Designing a minibinder against desulfoferrodoxin

The target is desulfoferrodoxin from Selenomonadaceae: MAKRFFICKESGDIVGLIHDGGGKLSCCGEDLKELKANTTDAAQEKHVPVATYDKAARKVTVVVGSVAHPMTPEHLISWIHLETKKGAQICHLTPEDKPEAVFFLAEGDEPVAVYEYCNLHGLWKAEL

The starting binder is: GRILDIRNEVLNVTLTLEEDEEDGKEYLLLKVNGKVVKKVERVTREIVFKELVDFFMFKEKFAQKIVDAFFKGEKEIDYNQGQ

Backbone model:
Amino acid sequence: MAKRFFICKESGDIVGLIHDGGGKLSCCGEDLKELKANTTDAAQEKHVPVATYDKAARKVTVVVGSVAHPMTPEHLISWIHLETKKGAQICHLTPEDKPEAVFFLAEGDEPVAVYEYCNLHGLWKAEL
Amino acid sequence: GRILDIRNEVLNVTLTLEEDEEDGKEYLLLKVNGKVVKKVERVTREIVFKELVDFFMFKEKFAQKIVDAFFKGEKEIDYNQGQ
Repeated sequence: MAKRFFICKESGDIVGLIHDGGGKLSCCGEDLKELKANTTDAAQEKHVPVATYDKAARKVTVVVGSVAHPMTPEHLISWIHLETKKGAQICHLTPEDKPEAVFFLAEGDEPVAVYEYCNLHGLWKAEL
Repeated sequence: GRILDIRNEVLNVTLTLEEDEEDGKEYLLLKVNGKVVKKVERVTREIVFKELVDFFMFKEKFAQKIVDAFFKGEKEIDYNQGQ
């Protein structure tokens, strides 16, 4: 089941569903806008995350993207989210960070997808 | 000066041409949600295109549409984000 993320237009709050019951989401009296991965007119090579999985180490390494994305307060990758078969992990980034993340999985878990959010160009996804 | 907004419901990227009174030179101001994030001293179609692709990371076809609109004097372009 694909992970779903939403944004509040007024506050900029971003929420992800833990459980999708098919309900309608709202914040501040207005419907939340669903973020659709990989749909904006931005450079694919800078935004589609690149993930590698070292199964022996149970380590997922993510870089954004195949050509590194800049990291400034006005244009950054603000977080990277790993979806696994048994759960999810998130790495928050600041302008002082590289557009990268490392995740370790519990025994018996497997990676499914990686998401990242660019504060200008929205949500981007790659499957493992 | 010339002003173009590239915007959606949460984002406004603005290109502005301004002439500096002291030196008489024309500058391109790049803004994100009203805040100047870069000032470019030489303003040509090629330089504006390069900034849109390299600095803002727009797709080249969309960046070209922005350049064409900006130099035609258009005031805004819609930018689809997650829709």

All structures and binding effects here are computed, not measured.

Do Val10 to Ile, Met57 to Leu and Lys59 to Gln make this a better binder? Yes, they are predicted to. Ile10 adds the target's Ile7 to its packing, and Leu57 keeps methionine's contacts while reaching target His47 and His69. Gln59 trades a salt bridge with target Asp41 for a hydrogen bond to the target backbone at Ala42. Fuller packing may explain the gain, though no mutation is tested alone. This design becomes the template, the best so far, on which trials build until it is bettered.

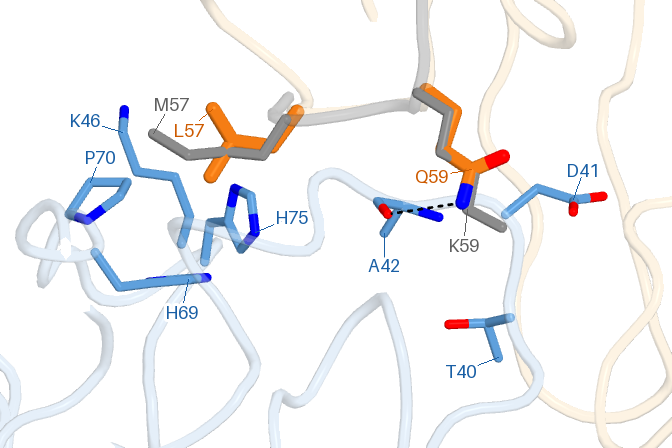
Met57 to Leu and Lys59 to Gln, with old side chains gray, new ones orange and target residues, including Asp41, Ala42 and His69, blue. Dashes in these pictures mark polar contacts in a single prediction; a bond that most other predictions lack is treated as absent in the text.

With Val32 to Thr, Leu57 to Phe and Gln83 to Asn, does the binder become less sticky toward the target? Yes, far less in the prediction, which finds no reliable bound arrangement. The template's Val32 rests on target Leu120, while its Gln83 hardly touches the target. A phenyl ring may fit poorly where Leu57 sits, among target Lys46, His47, His69, Pro70 and His75.

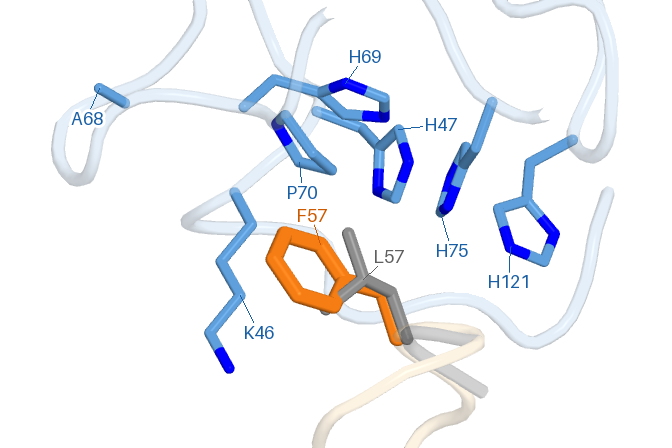
Leu57 to Phe, with target Lys46, His47, His69, Pro70 and His75.

Will the target be bound less tightly after Ile10 to Val, Lys35 to Glu and Val37 to Ser? Yes, predicted binding is much weaker, and the binder's placement is uncertain. In the template, Lys35 forms a salt bridge with target Glu74, and Val37 packs against the same residue. Glutamate probably turns attraction into repulsion, whereas Val10 merely restores the starting residue.

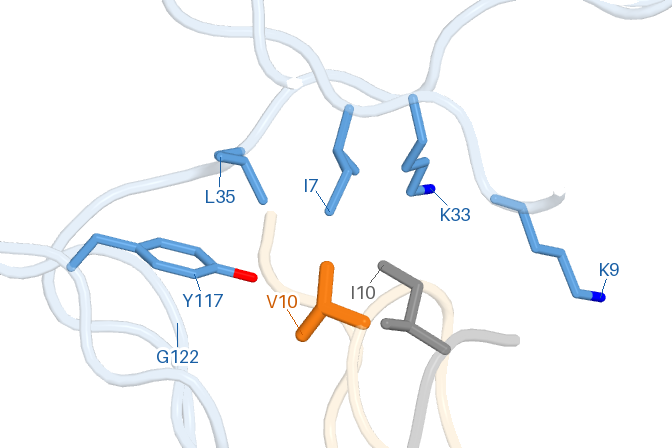
Ile10 to Val, with target Ile7 and Lys9.

Do Glu9 to Leu and Gln59 to Pro improve the binder? No, it is predicted to be far worse, with no dependable complex. The template's Glu9 only grazes the target, but its Gln59 hydrogen-bonds backbone to backbone with target Asp41. Proline lacks both an amide hydrogen and a polar side chain, so it may disrupt this loop's pairing.

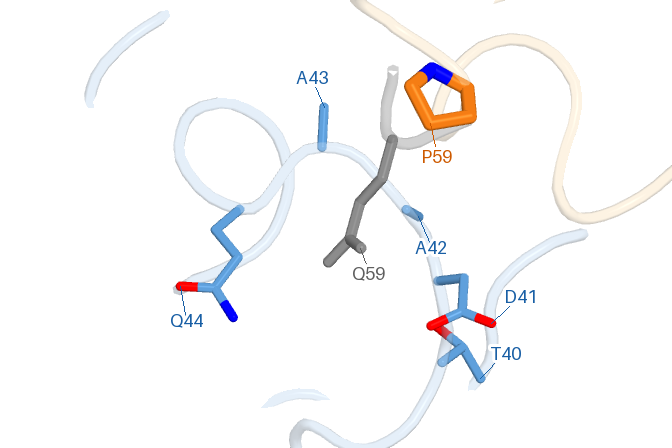
Gln59 to Pro, overlaid on the template's pose beside target Asp41 and Ala42.

Is the binder less sticky with Lys35 to Ser, Gln59 to Phe and Gln83 to Glu? Yes, computed binding falls sharply, leaving the new contacts unknown. Serine cannot reproduce the salt bridge to target Glu74, nor phenylalanine the side-chain hydrogen bond to target Ala42. Either loss could matter.

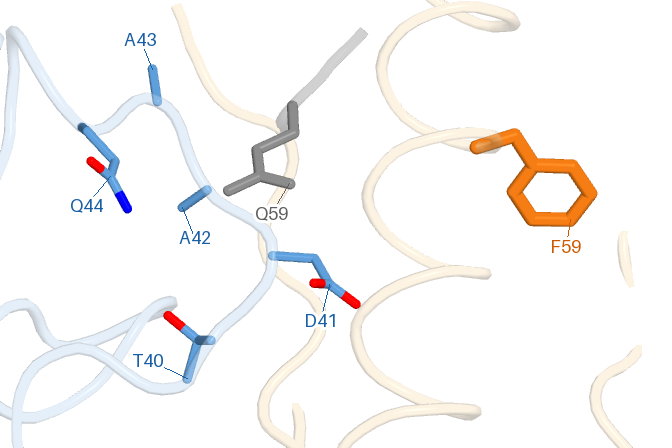
Gln59 to Phe, overlaid on the template's pose beside target Asp41 and Ala42.

Will the target be held less tightly after Ile10 to Asn, Tyr79 to Ala and Asn80 to Asp? Yes, far less tightly by prediction, and no clear binding mode emerges. Alanine removes the ring that packs against target Asp41 and His121, along with its hydrogen bond to that histidine. Polar Asn10 near target Ile7 and acidic Asp80 near target Asp41 may add to the cost.

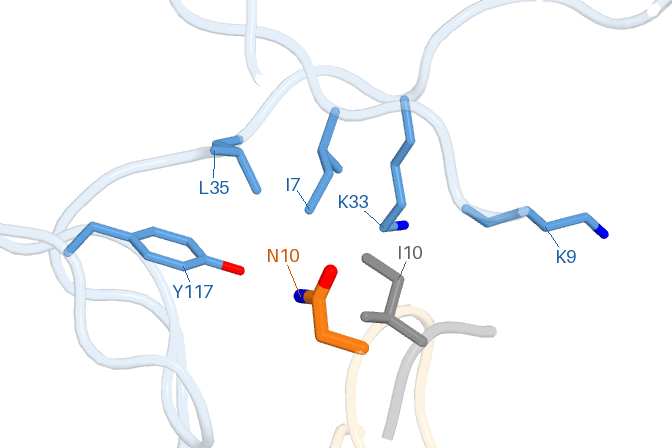
Ile10 to Asn, overlaid on the template's pose beside target Ile7 and Lys9.

Do Leu57 to Met and Tyr79 to Phe make a better binder? No, the modelled binder is much worse and cannot be placed reliably. Methionine was accommodated in the starting design, so suspicion falls on losing the tyrosine hydroxyl, which can hydrogen-bond to target His121. Giving up leucine's broader packing may also contribute.

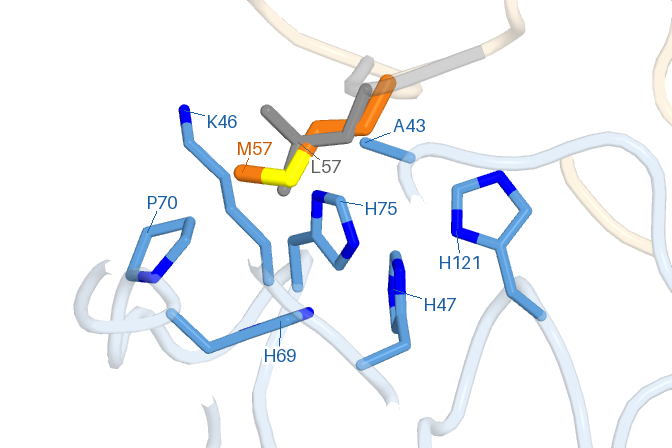
Leu57 to Met, with target Lys46, His47, His69 and His75.

With Glu9 to Lys and Leu57 to Asp, does the binder become less sticky? No, it is predicted to be about equally sticky. Asp57 keeps the backbone hydrogen bond to target Ala43 and exchanges packing on target His47, His69 and Pro70 for a salt bridge with target Lys46. The binder's new Lys9 touches the target's like-charged Lys9, and binder Val32 and Lys35 gain packing on target Glu74. Gains and losses seem to cancel, and the template stays unchanged.

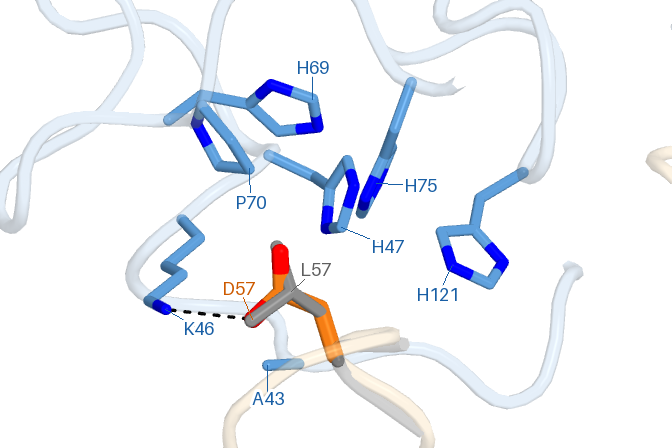
Leu57 to Asp, with target Ala43, Lys46 and His75.

Will the target be bound less tightly after Leu15 to Ile and Phe55 to Trp? No, it is predicted to be bound far more tightly. Where Phe55 only brushed target His75, Trp55 packs against it and makes a backbone hydrogen bond to it. Ile15 just reaches target Leu120, whereas leucine had no steady contact. Elsewhere, binder Glu9 gains a salt bridge with target Lys9, and binder Leu11 moves across the target from Leu120 to Tyr117 and His121. Binder Ile10 and Tyr79 stop packing on target Ile7 and Asp41, respectively. The broad indole ring is a plausible cause, but the mutations share the credit, and both enter the template.

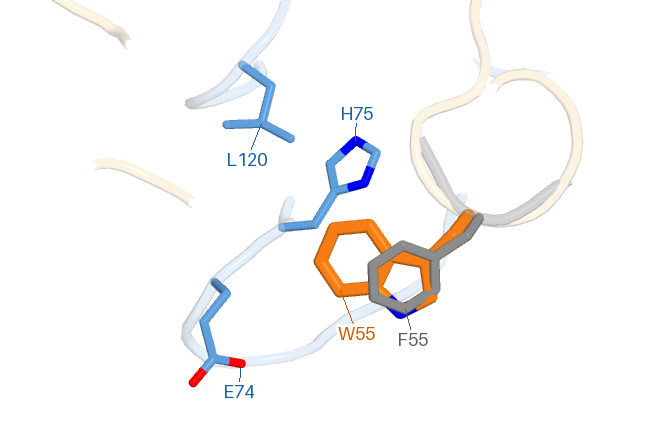
Phe55 to Trp, with target Glu74, His75 and Leu120.

Do Lys35 to Asn and Gln59 to Met improve on this template? No, predicted binding is far poorer, without a trustworthy structure. Asparagine has no charge to pair with target Glu74. Methionine is close to glutamine in size but lacks the amide that bonds to target Ala42, so lost polar interactions are a likely explanation.

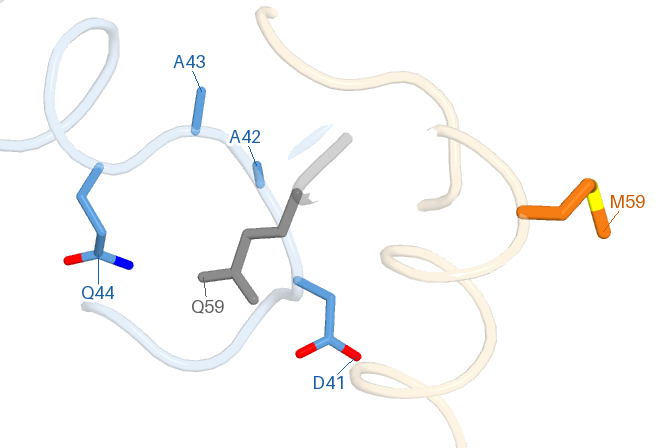
Gln59 to Met, overlaid on the template's pose beside target Asp41 and Ala42.

Does the binder lose stickiness with Leu57 to Phe and Phe62 to Leu? Yes, a great deal in the prediction, and its position becomes uncertain. The template's Phe62 lies against target Asp41, and that contact may suffer. Still, a second setback involving Phe57 suggests that the histidine-lined site around Leu57 has little room for a ring.

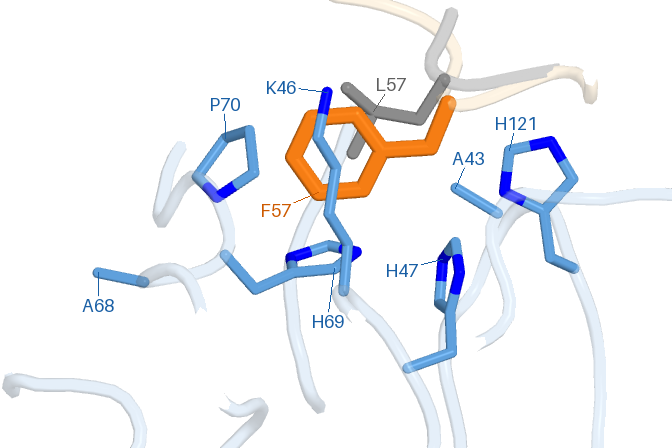
Leu57 to Phe, with target Lys46, His47, His69 and Pro70.

Will the target be held less tightly after Glu9 to Pro, Asn12 to Gln and Val13 to Thr? Yes, weaker binding is expected. Pro9 loses the salt bridge to target Lys9, and Gln12 leaves that lysine to hydrogen-bond with the backbone of target Glu10. Thr13 gains a hydrogen bond to the backbone of target Asn119 and packing on target Leu120, while binder Ile10 meets target Lys33. These additions apparently do not repay the losses.

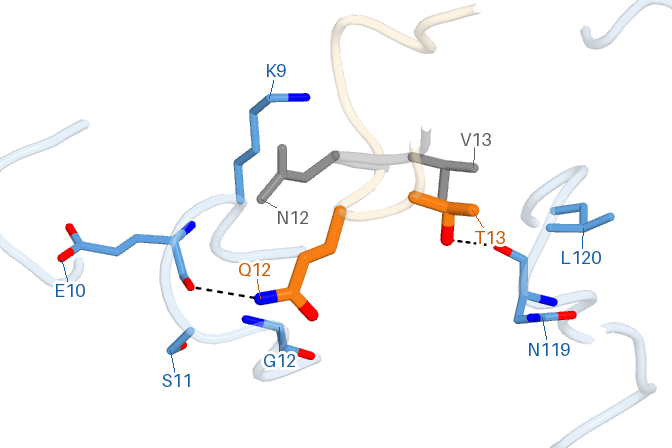
Asn12 to Gln and Val13 to Thr, with target Lys9, Glu10, Asn119 and Leu120.

Do Leu57 to Gly and Phe58 to Asp make a better binder? No, a far worse one is predicted, with no settled placement. Glycine removes all of leucine's side-chain packing, and aspartate replaces the ring lying against target His121. The loop probably loses both shape and nonpolar surface.

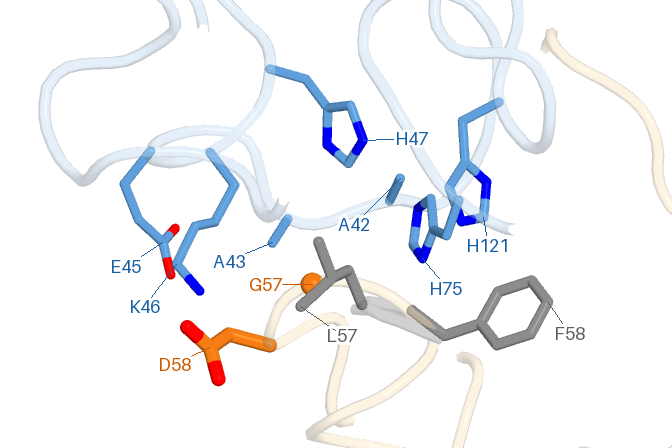
Leu57 to Gly and Phe58 to Asp, overlaid on the template's pose beside target Lys46, His75 and His121.

With Phe58 to Ala and Tyr79 to Leu, does the binder become less sticky? Yes, computed binding drops steeply, and the complex is too uncertain to interpret. Both original rings pack against target His121, and Tyr79 also hydrogen-bonds to the backbone of target Leu120. Smaller aliphatic side chains probably cannot stand in for them.

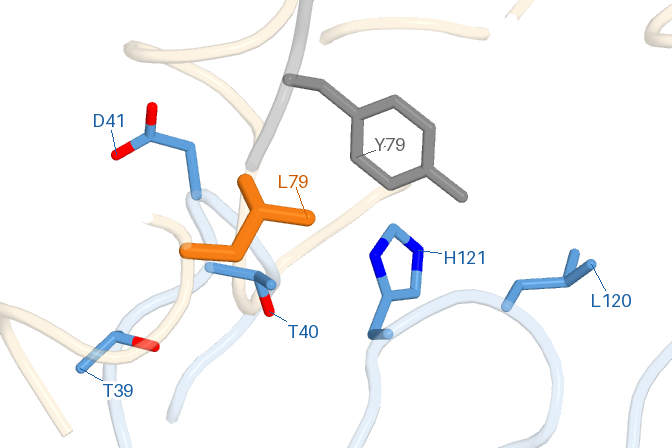
Tyr79 to Leu, overlaid on the template's pose beside target Leu120 and His121.

Will the target be bound less tightly after Arg7 to Ala, Asn8 to Gln and Lys35 to Val? Yes, much less tightly by prediction, with no convincing fit. The template's Asn8 scarcely meets the target, and removing Arg7 should ease repulsion from target Lys9. That leaves the lost salt bridge to target Glu74 as the likeliest cause.

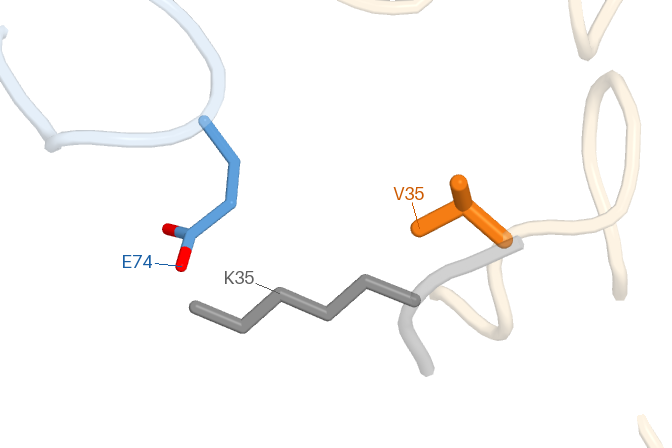
Lys35 to Val, overlaid on the template's pose beside target Glu74.

Do Phe58 to Trp, Gln59 to Leu and Phe62 to Asp improve the binder? No, it is modelled as far worse, and its contacts cannot be assigned. Tryptophan may crowd target His121, leucine cannot supply glutamine's hydrogen bond to target Ala42, and aspartate puts negative charge where a ring met target Asp41.

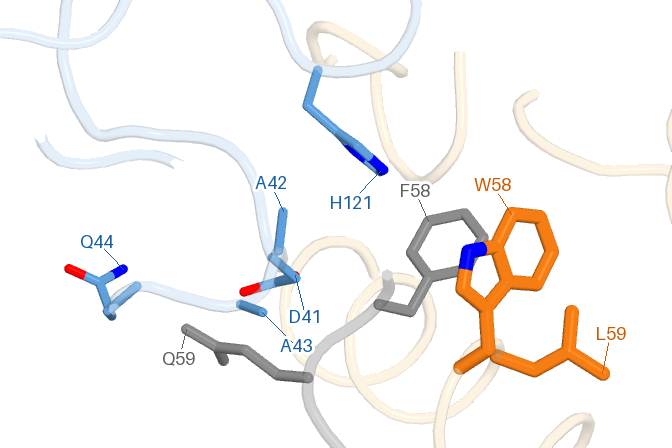
Gln59 to Leu and Phe58 to Trp, overlaid on the template's pose beside target Asp41, Ala42 and His121.

Is the binder less sticky with Leu57 to Asp and Gln59 to Thr? Yes, it is predicted to be far less sticky. Asp57 again trades packing for a salt bridge with target Lys46. Thr59 keeps the backbone pairing with target Asp41 but loses the hydrogen bond to target Ala42. Binder Glu9 also loses its salt bridge, and binder Leu11 slips back to target Leu120. Since Asp57 was tolerated earlier, threonine is the stronger suspect, although the template and partner mutation differed then.

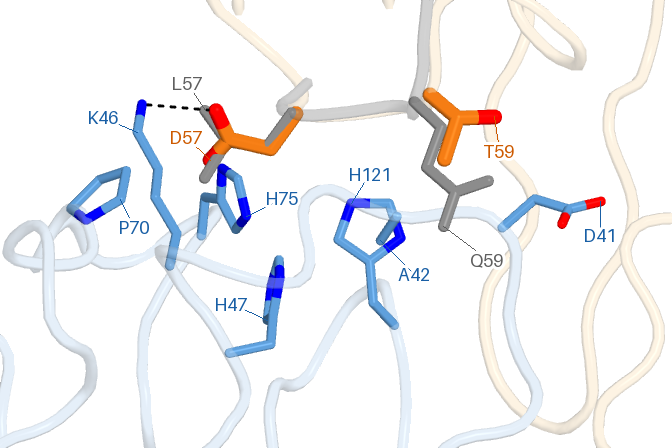
Leu57 to Asp and Gln59 to Thr, with target Asp41, Ala42, Lys46 and His75.

Will the target be held less tightly after Gln59 to Arg and Phe62 to Ala? No, predicted binding is about the same. Arg59 keeps the backbone pairing and replaces the hydrogen bond to target Ala42 with a salt bridge to target Asp41, which the small Ala62 still touches. One polar interaction seems to substitute for another, and neither mutation is carried forward.

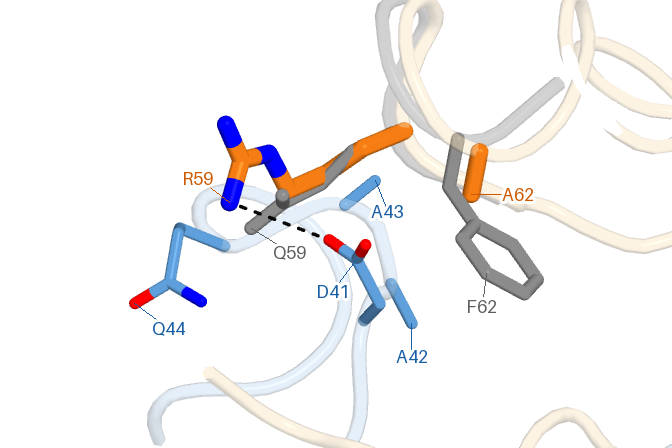
Gln59 to Arg and Phe62 to Ala, with target Asp41 and Ala42.

The best design overall, predicted to bind far better than the start, carries Val10 to Ile, Leu15 to Ile, Phe55 to Trp, Met57 to Leu and Lys59 to Gln: GRILDIRNEILNVTITLEEDEEDGKEYLLLKVNGKVVKKVERVTREIVFKELVDWFLFQEKFAQKIVDAFFKGEKEIDYNQGQ

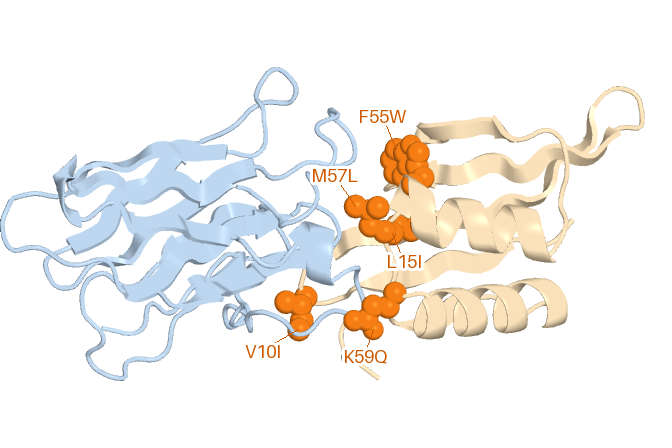
The whole final complex, with the target pale blue, the binder pale orange and side chains that differ from the start as orange spheres.

The predictions favor an interface centered on binder positions 55 to 59, though each preference is inferred from mutations made in groups. They favor tryptophan at 55 against target His75, together with isoleucine at 15, and leucine at 57 among the target's histidines, where aspartate is tolerated in one setting. Position 59 suits a long polar side chain, such as glutamine or arginine, that can bond to target Ala42 or Asp41. They also favor keeping binder Phe58 and Tyr79 against target His121, binder Lys35 paired with target Glu74, and binder Glu9 and Asn12 at target Lys9.

On the same evidence, a binder should avoid phenylalanine or glycine at 57, proline, threonine or hydrophobic residues at 59, replacements at 58 and 79, and loss of the positive charge at 35. Binder position 62 can be as small as alanine alongside Arg59, while leucine and aspartate there appear only in designs predicted to bind much worse.